A minibinder for the ribonuclease P protein of Nostoc

The target is the protein component of ribonuclease P from Nostoc sp.: MALPKANRLKSRHDFQAVFREGLRRNSSHFTLRALKPSSARKSSLDTAAQTQPVDEVQNIPSTLIGVSISTKVSKRAVVRNRIKRQITAAMQQLLPRLAPGWKLVVIVKPTAAESKCGSQQFLQELEQLLAQTEVLHGHS

The starting binder has 67 residues: NKIIKKILYNISDQEFNILWDEYEIIKKEIKKSGHEDADELEEEIMDDMIFIMNEEYDIMKDIIKKL

Co-folded model of the target and the binder:
Amino acid sequence: MALPKANRLKSRHDFQAVFREGLRRNSSHFTLRALKPSSARKSSLDTAAQTQPVDEVQNIPSTLIGVSISTKVSKRAVVRNRIKRQITAAMQQLLPRLAPGWKLVVIVKPTAAESKCGSQQFLQELEQLLAQTEVLHGHS
Amino acid sequence: NKIIKKILYNISDQEFNILWDEYEIIKKEIKKSGHEDADELEEEIMDDMIFIMNEEYDIMKDIIKKL
């Protein structure tokens, strides 16, 4: 149900960076803000002399994800909790396909409370939304 | 110009910091009260704060676009 702890966006600094510099994409029920990994370009040049990353291939940071469902979406906690479970399940299914090092915030729009969408429809919508960024899949 | 953009983003960041500080105060009060649902209440307030700031940064970006 909940995302793994290693994938949860929590810090003030990370939310600010996402809001300030992240890409914004919209769908029917969500706004996605997606911040590219900054370390992908900040190479190991500063420390490069040595750190050929033999062990470090595994140390690429996990992508962090935050999901926000405001009381403006629904005043009923039962509704918000249901939608949050659906979105969290969808994002958990998509996790293996996400590039590492991104920071994502999924903001639920009020339209989601009025929809009859189930988990599968939200999954497809989130997948399409992520596909509008470089976060989904590798990259050439 | 760049200076104006910097000022406007500083305003958004200051507003977010104020909201985050308010959230931390409320979180402490919830924990102090011993509410059984403390974690859920904290998450709800966090989500509302994030929703507000998403809208505020959008408004600021639209203003900056006009400059």

All structures and binding outcomes here are computer predictions, not measurements.

The target site combines a nonpolar patch (F15, F19, I107), a strand running into a loop (V67 to K72), and basic residues including R12, R20, R24, R33, R80 and K84. The binder's first helix lies against target R12, F15, Q16 and R20. Its second reaches from target R80 and K84, past the loop and the nonpolar patch, to R24 and R33. Each trial makes swaps in the running best, initially the starting binder.

1. The predicted binding outcome for N17Y+D47Y+Y57W, against the running best, is a large loss. Originally, binder N17 hydrogen-bonds to target R12 and Q16, D47 engages target S68, I69 and K84, and Y57 rests on target F19 and R20. The variant cannot be placed reliably on the target, so contacts do not explain the loss. It is set aside.

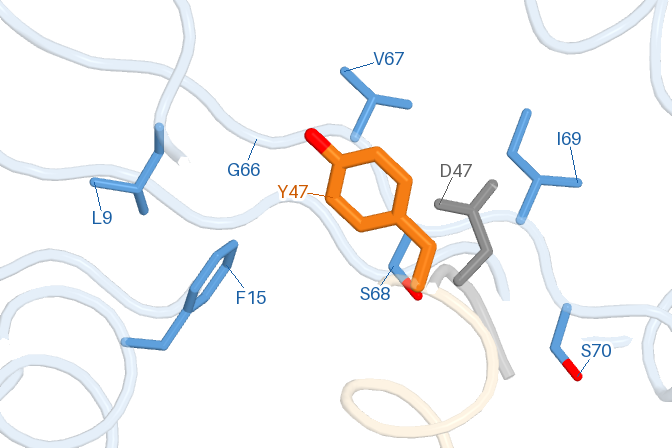
D47Y, with the old side chain in gray, the new in orange, and target residues including F15, S68 and I69 in blue. In every panel, a dashed line is a polar contact in that particular model; the description keeps to bonds found in a majority of the models.

2. With E44W+D48T, affinity is expected to fall sharply. Binder E44 forms a salt bridge with target R80, whereas W44 only grazes it. Binder D48 hydrogen-bonds to target S70 and T71, including the T71 backbone, whereas T48 just brushes S70. Loosening this polar grip is a plausible cause, though the swaps cannot be separated. Neither is kept.

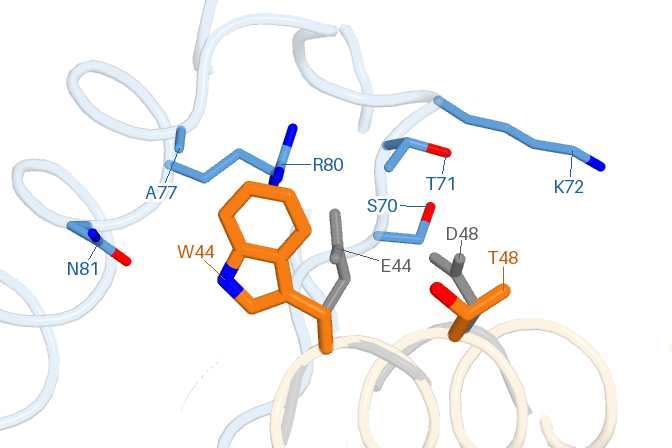
E44W+D48T beside target S70, T71, K72 and R80.

3. N54Q+D58Y, compared with the running best, is predicted to reduce affinity greatly. Binder Q54 still lies against target F19 and I107 but lacks the hydrogen bonding of N54 to target R33. Binder Y58 touches target R24 without the aspartate's salt bridges to R24 and R33. The pair seems to leave these arginines short of polar partners, and it is dropped.

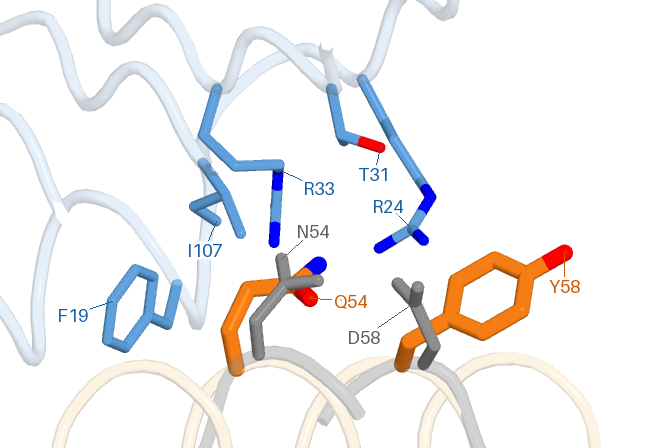
N54Q+D58Y with target F19, R24, R33 and I107.

4. What D47N+F51D+K61M does to modelled binding is essentially nothing. Binder N47 keeps the hydrogen bond to the target I69 backbone but gives up the salt bridge to K84. Binder D51 trades contact with target I107 for a salt bridge to K72. Binder M61 loses the lysine's bond to the target F19 backbone, along with its like-charge approach to R33. Gains and losses may cancel, and the running best stands.

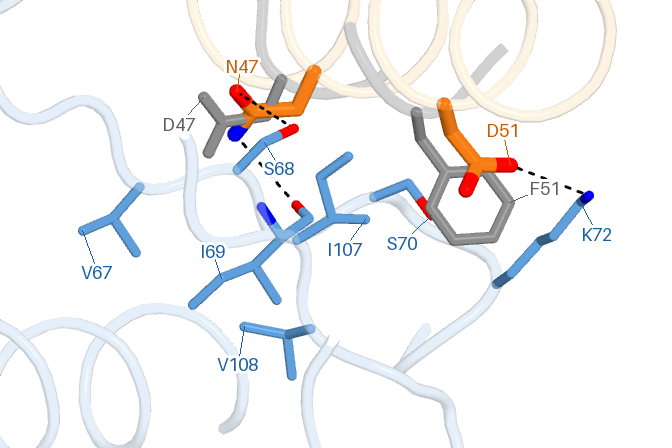
D47N+F51D with target S68, I69, S70, K72 and I107.

5. The computed binding verdict on D47F is that it worsens. Binder F47 lies against target V67, S68 and I69 and retains the backbone hydrogen bond to S68. Its ring, however, can neither bond to the I69 backbone nor pair with K84. Added nonpolar contact apparently fails to repay the lost polar contacts, and the swap is not kept.

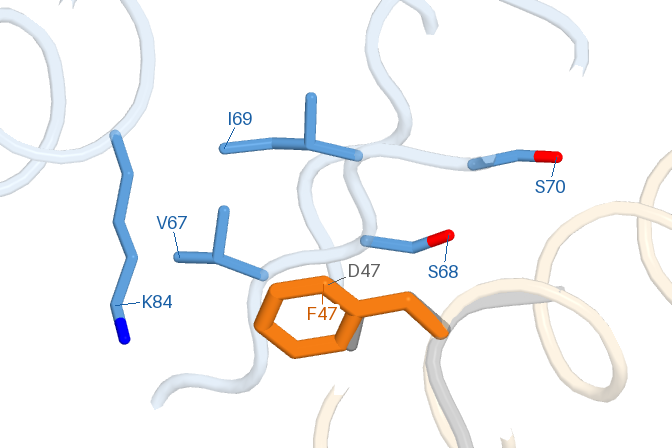
D47F among target V67, S68, I69, S70 and K84.

6. If the binder takes on D47L+M53I+D58W, its engagement with the target is predicted to be severely impaired. The swaps remove the carboxylates that pair with target K84, R24 and R33, and reshape a side chain touching target F19. No dependable bound arrangement emerges, so there are no new contacts to interpret and no swap can be singled out. The running best is unchanged.

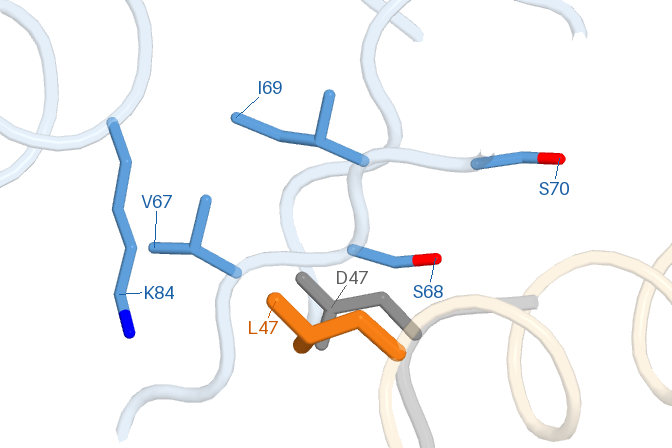
D47L among target V67, S68, I69, S70 and K84.

7. For D47A, the predicted binding outcome against the running best is a loss. Binder A47 still touches target S68 and I69 and keeps the backbone bond to S68, but the links to the I69 backbone and K84 disappear. Since small alanine and large phenylalanine both fall short, missing polarity is a likelier cause than size. The binder keeps D47.

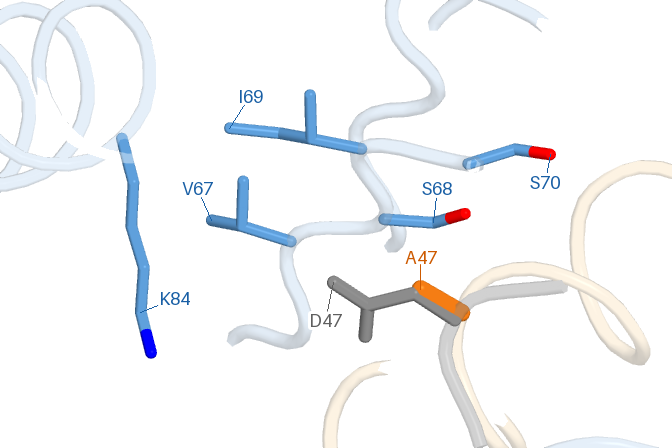
D47A among target V67, S68, I69, S70 and K84.

8. In the event of N54H+Y57L, affinity is expected to decrease. Binder H54 still hydrogen-bonds to target R33, though the backbone bond goes, and it shifts from target F19 toward T31. Binder L57 stays on target F19 but touches R33 in place of R20. A poorer fit around F19 and R33 may be responsible, through either swap. Neither is carried forward.

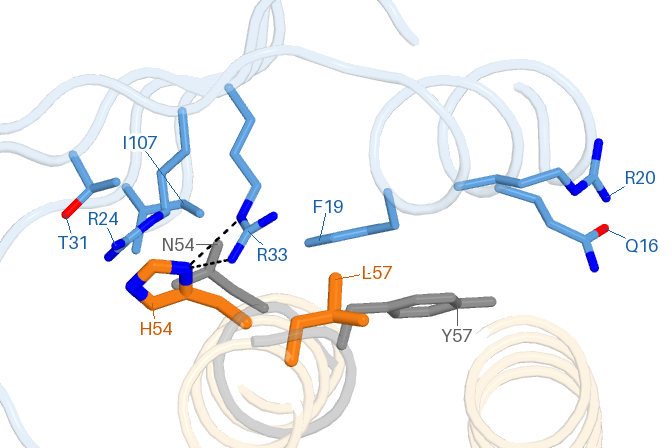
N54H+Y57L with target F19, R20, T31, R33 and I107.

9. N10D+K61E, compared with the running best, is predicted to enhance affinity. Binder K61 bonds to the target F19 backbone but holds a positive charge near target R33. E61 instead forms salt bridges with target R24 and R33, and binder D62 also pairs with R24. Binder position 10 has no lasting contact before or after. The charge reversal is thus the likelier source of the gain, although it is not tested alone. Both swaps enter the running best.

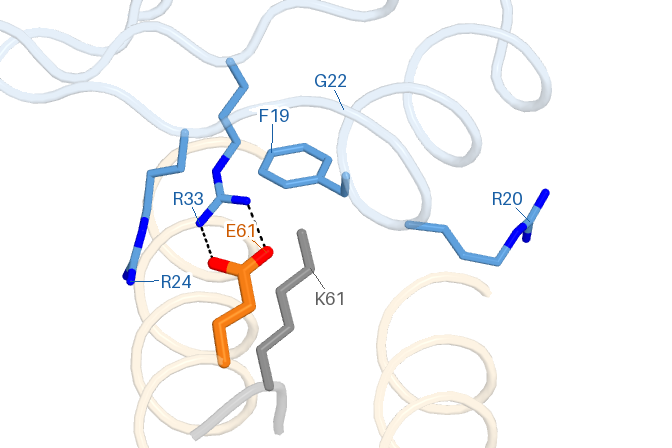
K61E with target F19, R20, R24 and R33.

10. S12A does essentially nothing to predicted binding. Neither serine nor alanine at this position in the binder's first helix makes sustained contact with the target. Nearby, binder D10 gains a salt bridge to target R20 while binder N17 loses a hydrogen bond to target R12, with no evident net effect. The swap is not adopted.

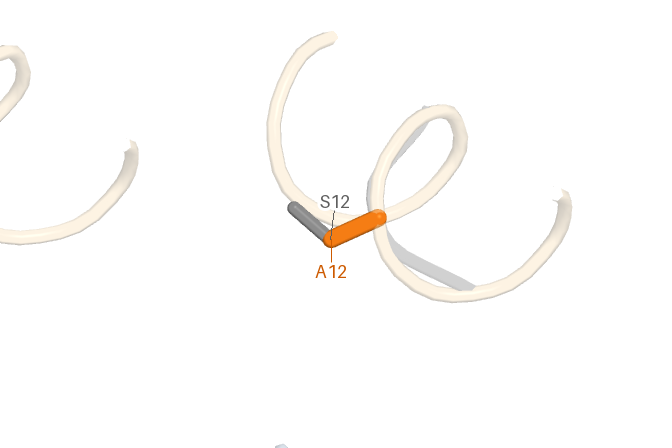
S12A, with no target residue near enough to draw.

11. For W20Q, the computed verdict is much worse binding. Binder W20 spreads its indole over target S11, R12 and F15, whereas Q20 touches only R12. Farther off, binder D47 loses its bond to the target I69 backbone. This lone swap suggests that a broad aromatic surface here helps seat the whole binder, and W20 stays.

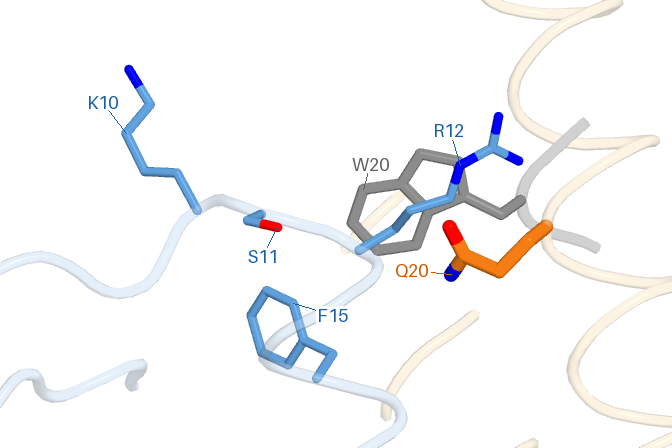
W20Q against target K10, S11, R12 and F15.

12. If the binder takes on D47N+F51Y+D58T, its engagement is predicted to be enhanced. Binder N47 loses the salt bridge to target K84 but preserves the hydrogen bonds with S68 and the I69 backbone, which suggests that hydrogen bonding matters more here than charge. Binder Y51 touches target S70, K72 and P110, as F51 does. Binder T58 replaces salt bridges to target R24 and R33 with a hydrogen bond to R33, perhaps affordable because binder E61 now pairs with those arginines. The credit cannot be divided, and all three swaps are carried forward.

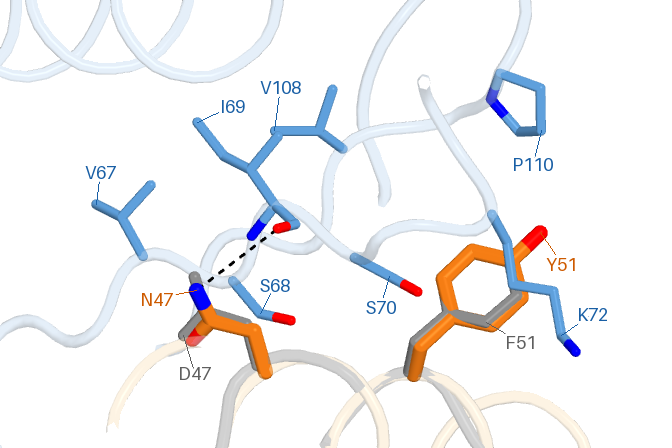
D47N+F51Y with target S68, I69, S70, K72 and P110.

13. The predicted binding outcome for K31H, against the running best, is a wash. Neither side chain at this first-helix position holds a contact with the target, and the rest of the interface is undisturbed. The binder retains K31.

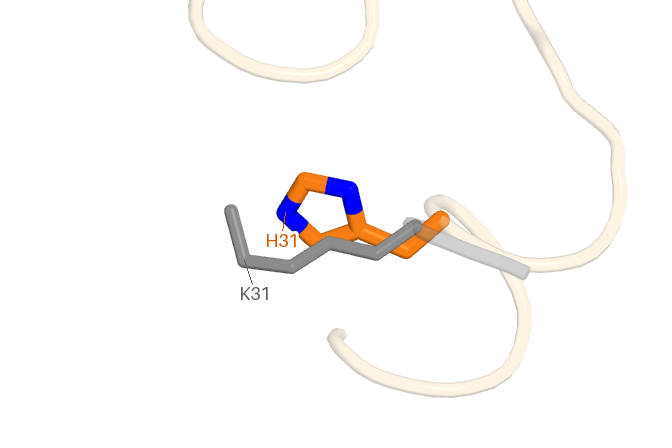
K31H, with no target residue within drawing range.

14. With M53I, affinity is expected to increase. Binder I53 rests on target F19, just as methionine does. Meanwhile, binder F16 moves from target F19 to R12, and binder W20 leaves target S11. These contacts do not clearly explain the gain, though the stiffer, branched side chain may fit the ring better. The swap joins the running best, and its result alone suggests that the loss in trial 6 comes from its companions.

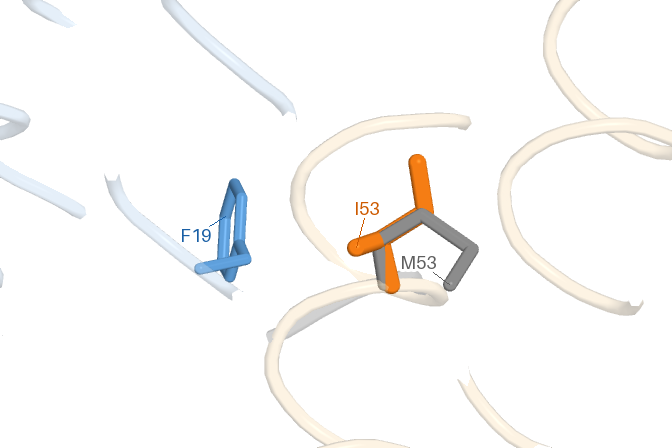
M53I beside target F19.

15. N1S+I11M+I26T, compared with the running best, is predicted to preserve affinity. Binder position 1 is at the chain's tip, and positions 11 and 26 are in the first helix. None engages the target steadily in either form, which fits the neutral result. The swaps are left behind.

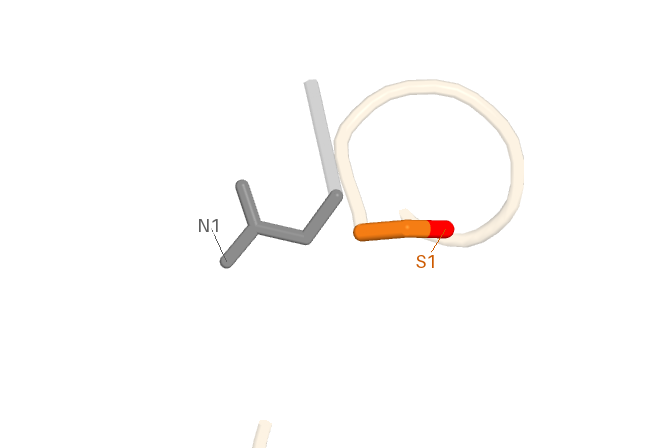
N1S, with no target residue close enough to show.

16. What N17W+D48L+Y57E does to modelled binding is reduce it greatly. Binder W17 touches target R20 in place of the hydrogen bonds to R12 and Q16. Binder L48 touches target K72 in place of those to S70 and T71. Binder E57 leaves target F19 for salt bridges with R24 and R33. The new charge pairing apparently cannot offset the lost hydrogen bonds and packing, and the variant is discarded.

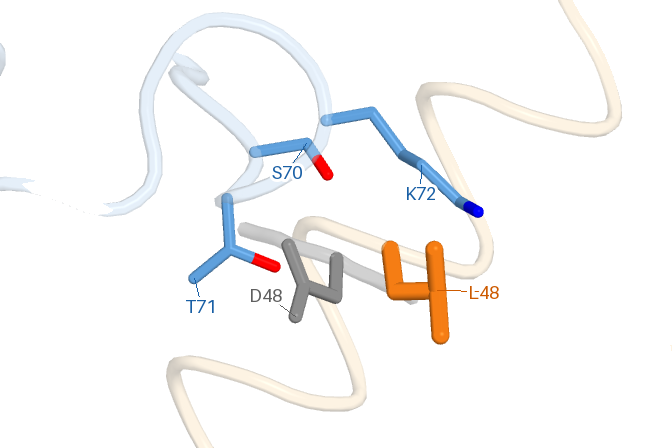
D48L beside target S70, T71 and K72.

17. The computed verdict on E44I+M46F+N54D is steady binding. Binder I44 gives up the salt bridge to target R80 and only skims T71 and R80. Binder F46 takes over the methionine's contact with target F15. Binder D54 keeps the asparagine's place on target F19 and I107 and forms a salt bridge with R33. The swaps may be individually mild or may offset one another, and none is adopted.

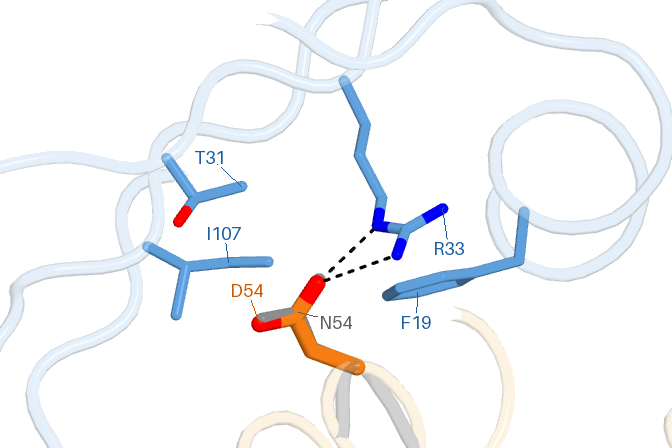
N54D with target F19, T31, R33 and I107.

18. If the binder takes on N54W+Y57E, its engagement is predicted to be greatly impaired. Binder W54 abandons target F19 and R33, lying against T31, I107 and K109 and hydrogen-bonding to T31. Binder E57 stays on target F19 and pairs with R24 and R33, while binder T58 loses its bond to R33. Disturbed hydrogen bonding around this arginine may outweigh the added salt bridges, although either swap could be responsible. The running best stands.

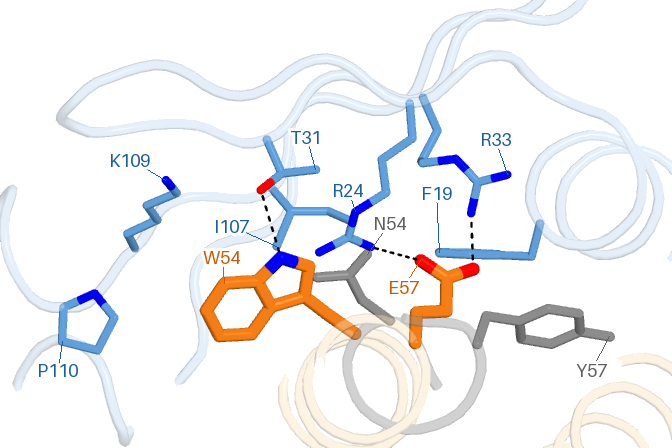
N54W+Y57E with target F19, R24, T31, R33, I107 and K109.

The best design overall comes from trial 14 and carries N10D+D47N+F51Y+M53I+D58T+K61E. It is predicted to bind far better than the starting binder, and its interface is modelled with confidence.

Its sequence is: NKIIKKILYDISDQEFNILWDEYEIIKKEIKKSGHEDADELEEEIMNDMIYIINEEYTIMEDIIKKL

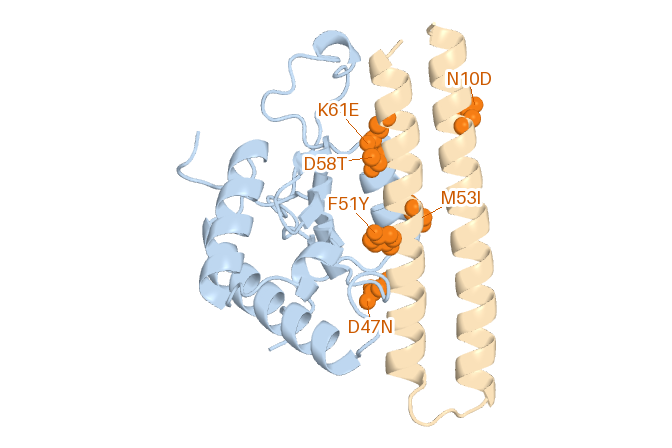
The whole final complex, with the target in pale blue, the binder in pale orange, and side chains that differ from the start as orange spheres.

The predictions favor a binder that covers target F15 and F19 with nonpolar side chains, here binder F16, W20, M46, I50, I53 and Y57. Single swaps support tryptophan over glutamine at position 20 and isoleucine over methionine at 53. Along target S68 to T71, they favor short hydrogen-bonding side chains: asparagine or aspartate at binder position 47 and, on the evidence of combined swaps, aspartate at 48.

The target's basic residues appear best served by acidic or small polar partners. Binder E61 and D62 meet target R24, while E61, T58 and N54 meet target R33, and aspartate also seems tolerated at 54. Binder D13, D21 and E43 pair with target R20, R12 and K84 respectively, though their importance is untested.

The predictions argue against nonpolar residues at binder position 47 and, less directly, a positive charge at 61. Every variant that replaces binder N17, D48 or Y57, enlarges position 54, or puts an aromatic ring at 58 also fares worse, but always with other swaps present, so these cautions are provisional. Swaps confined to positions away from the target offer no clear predicted benefit.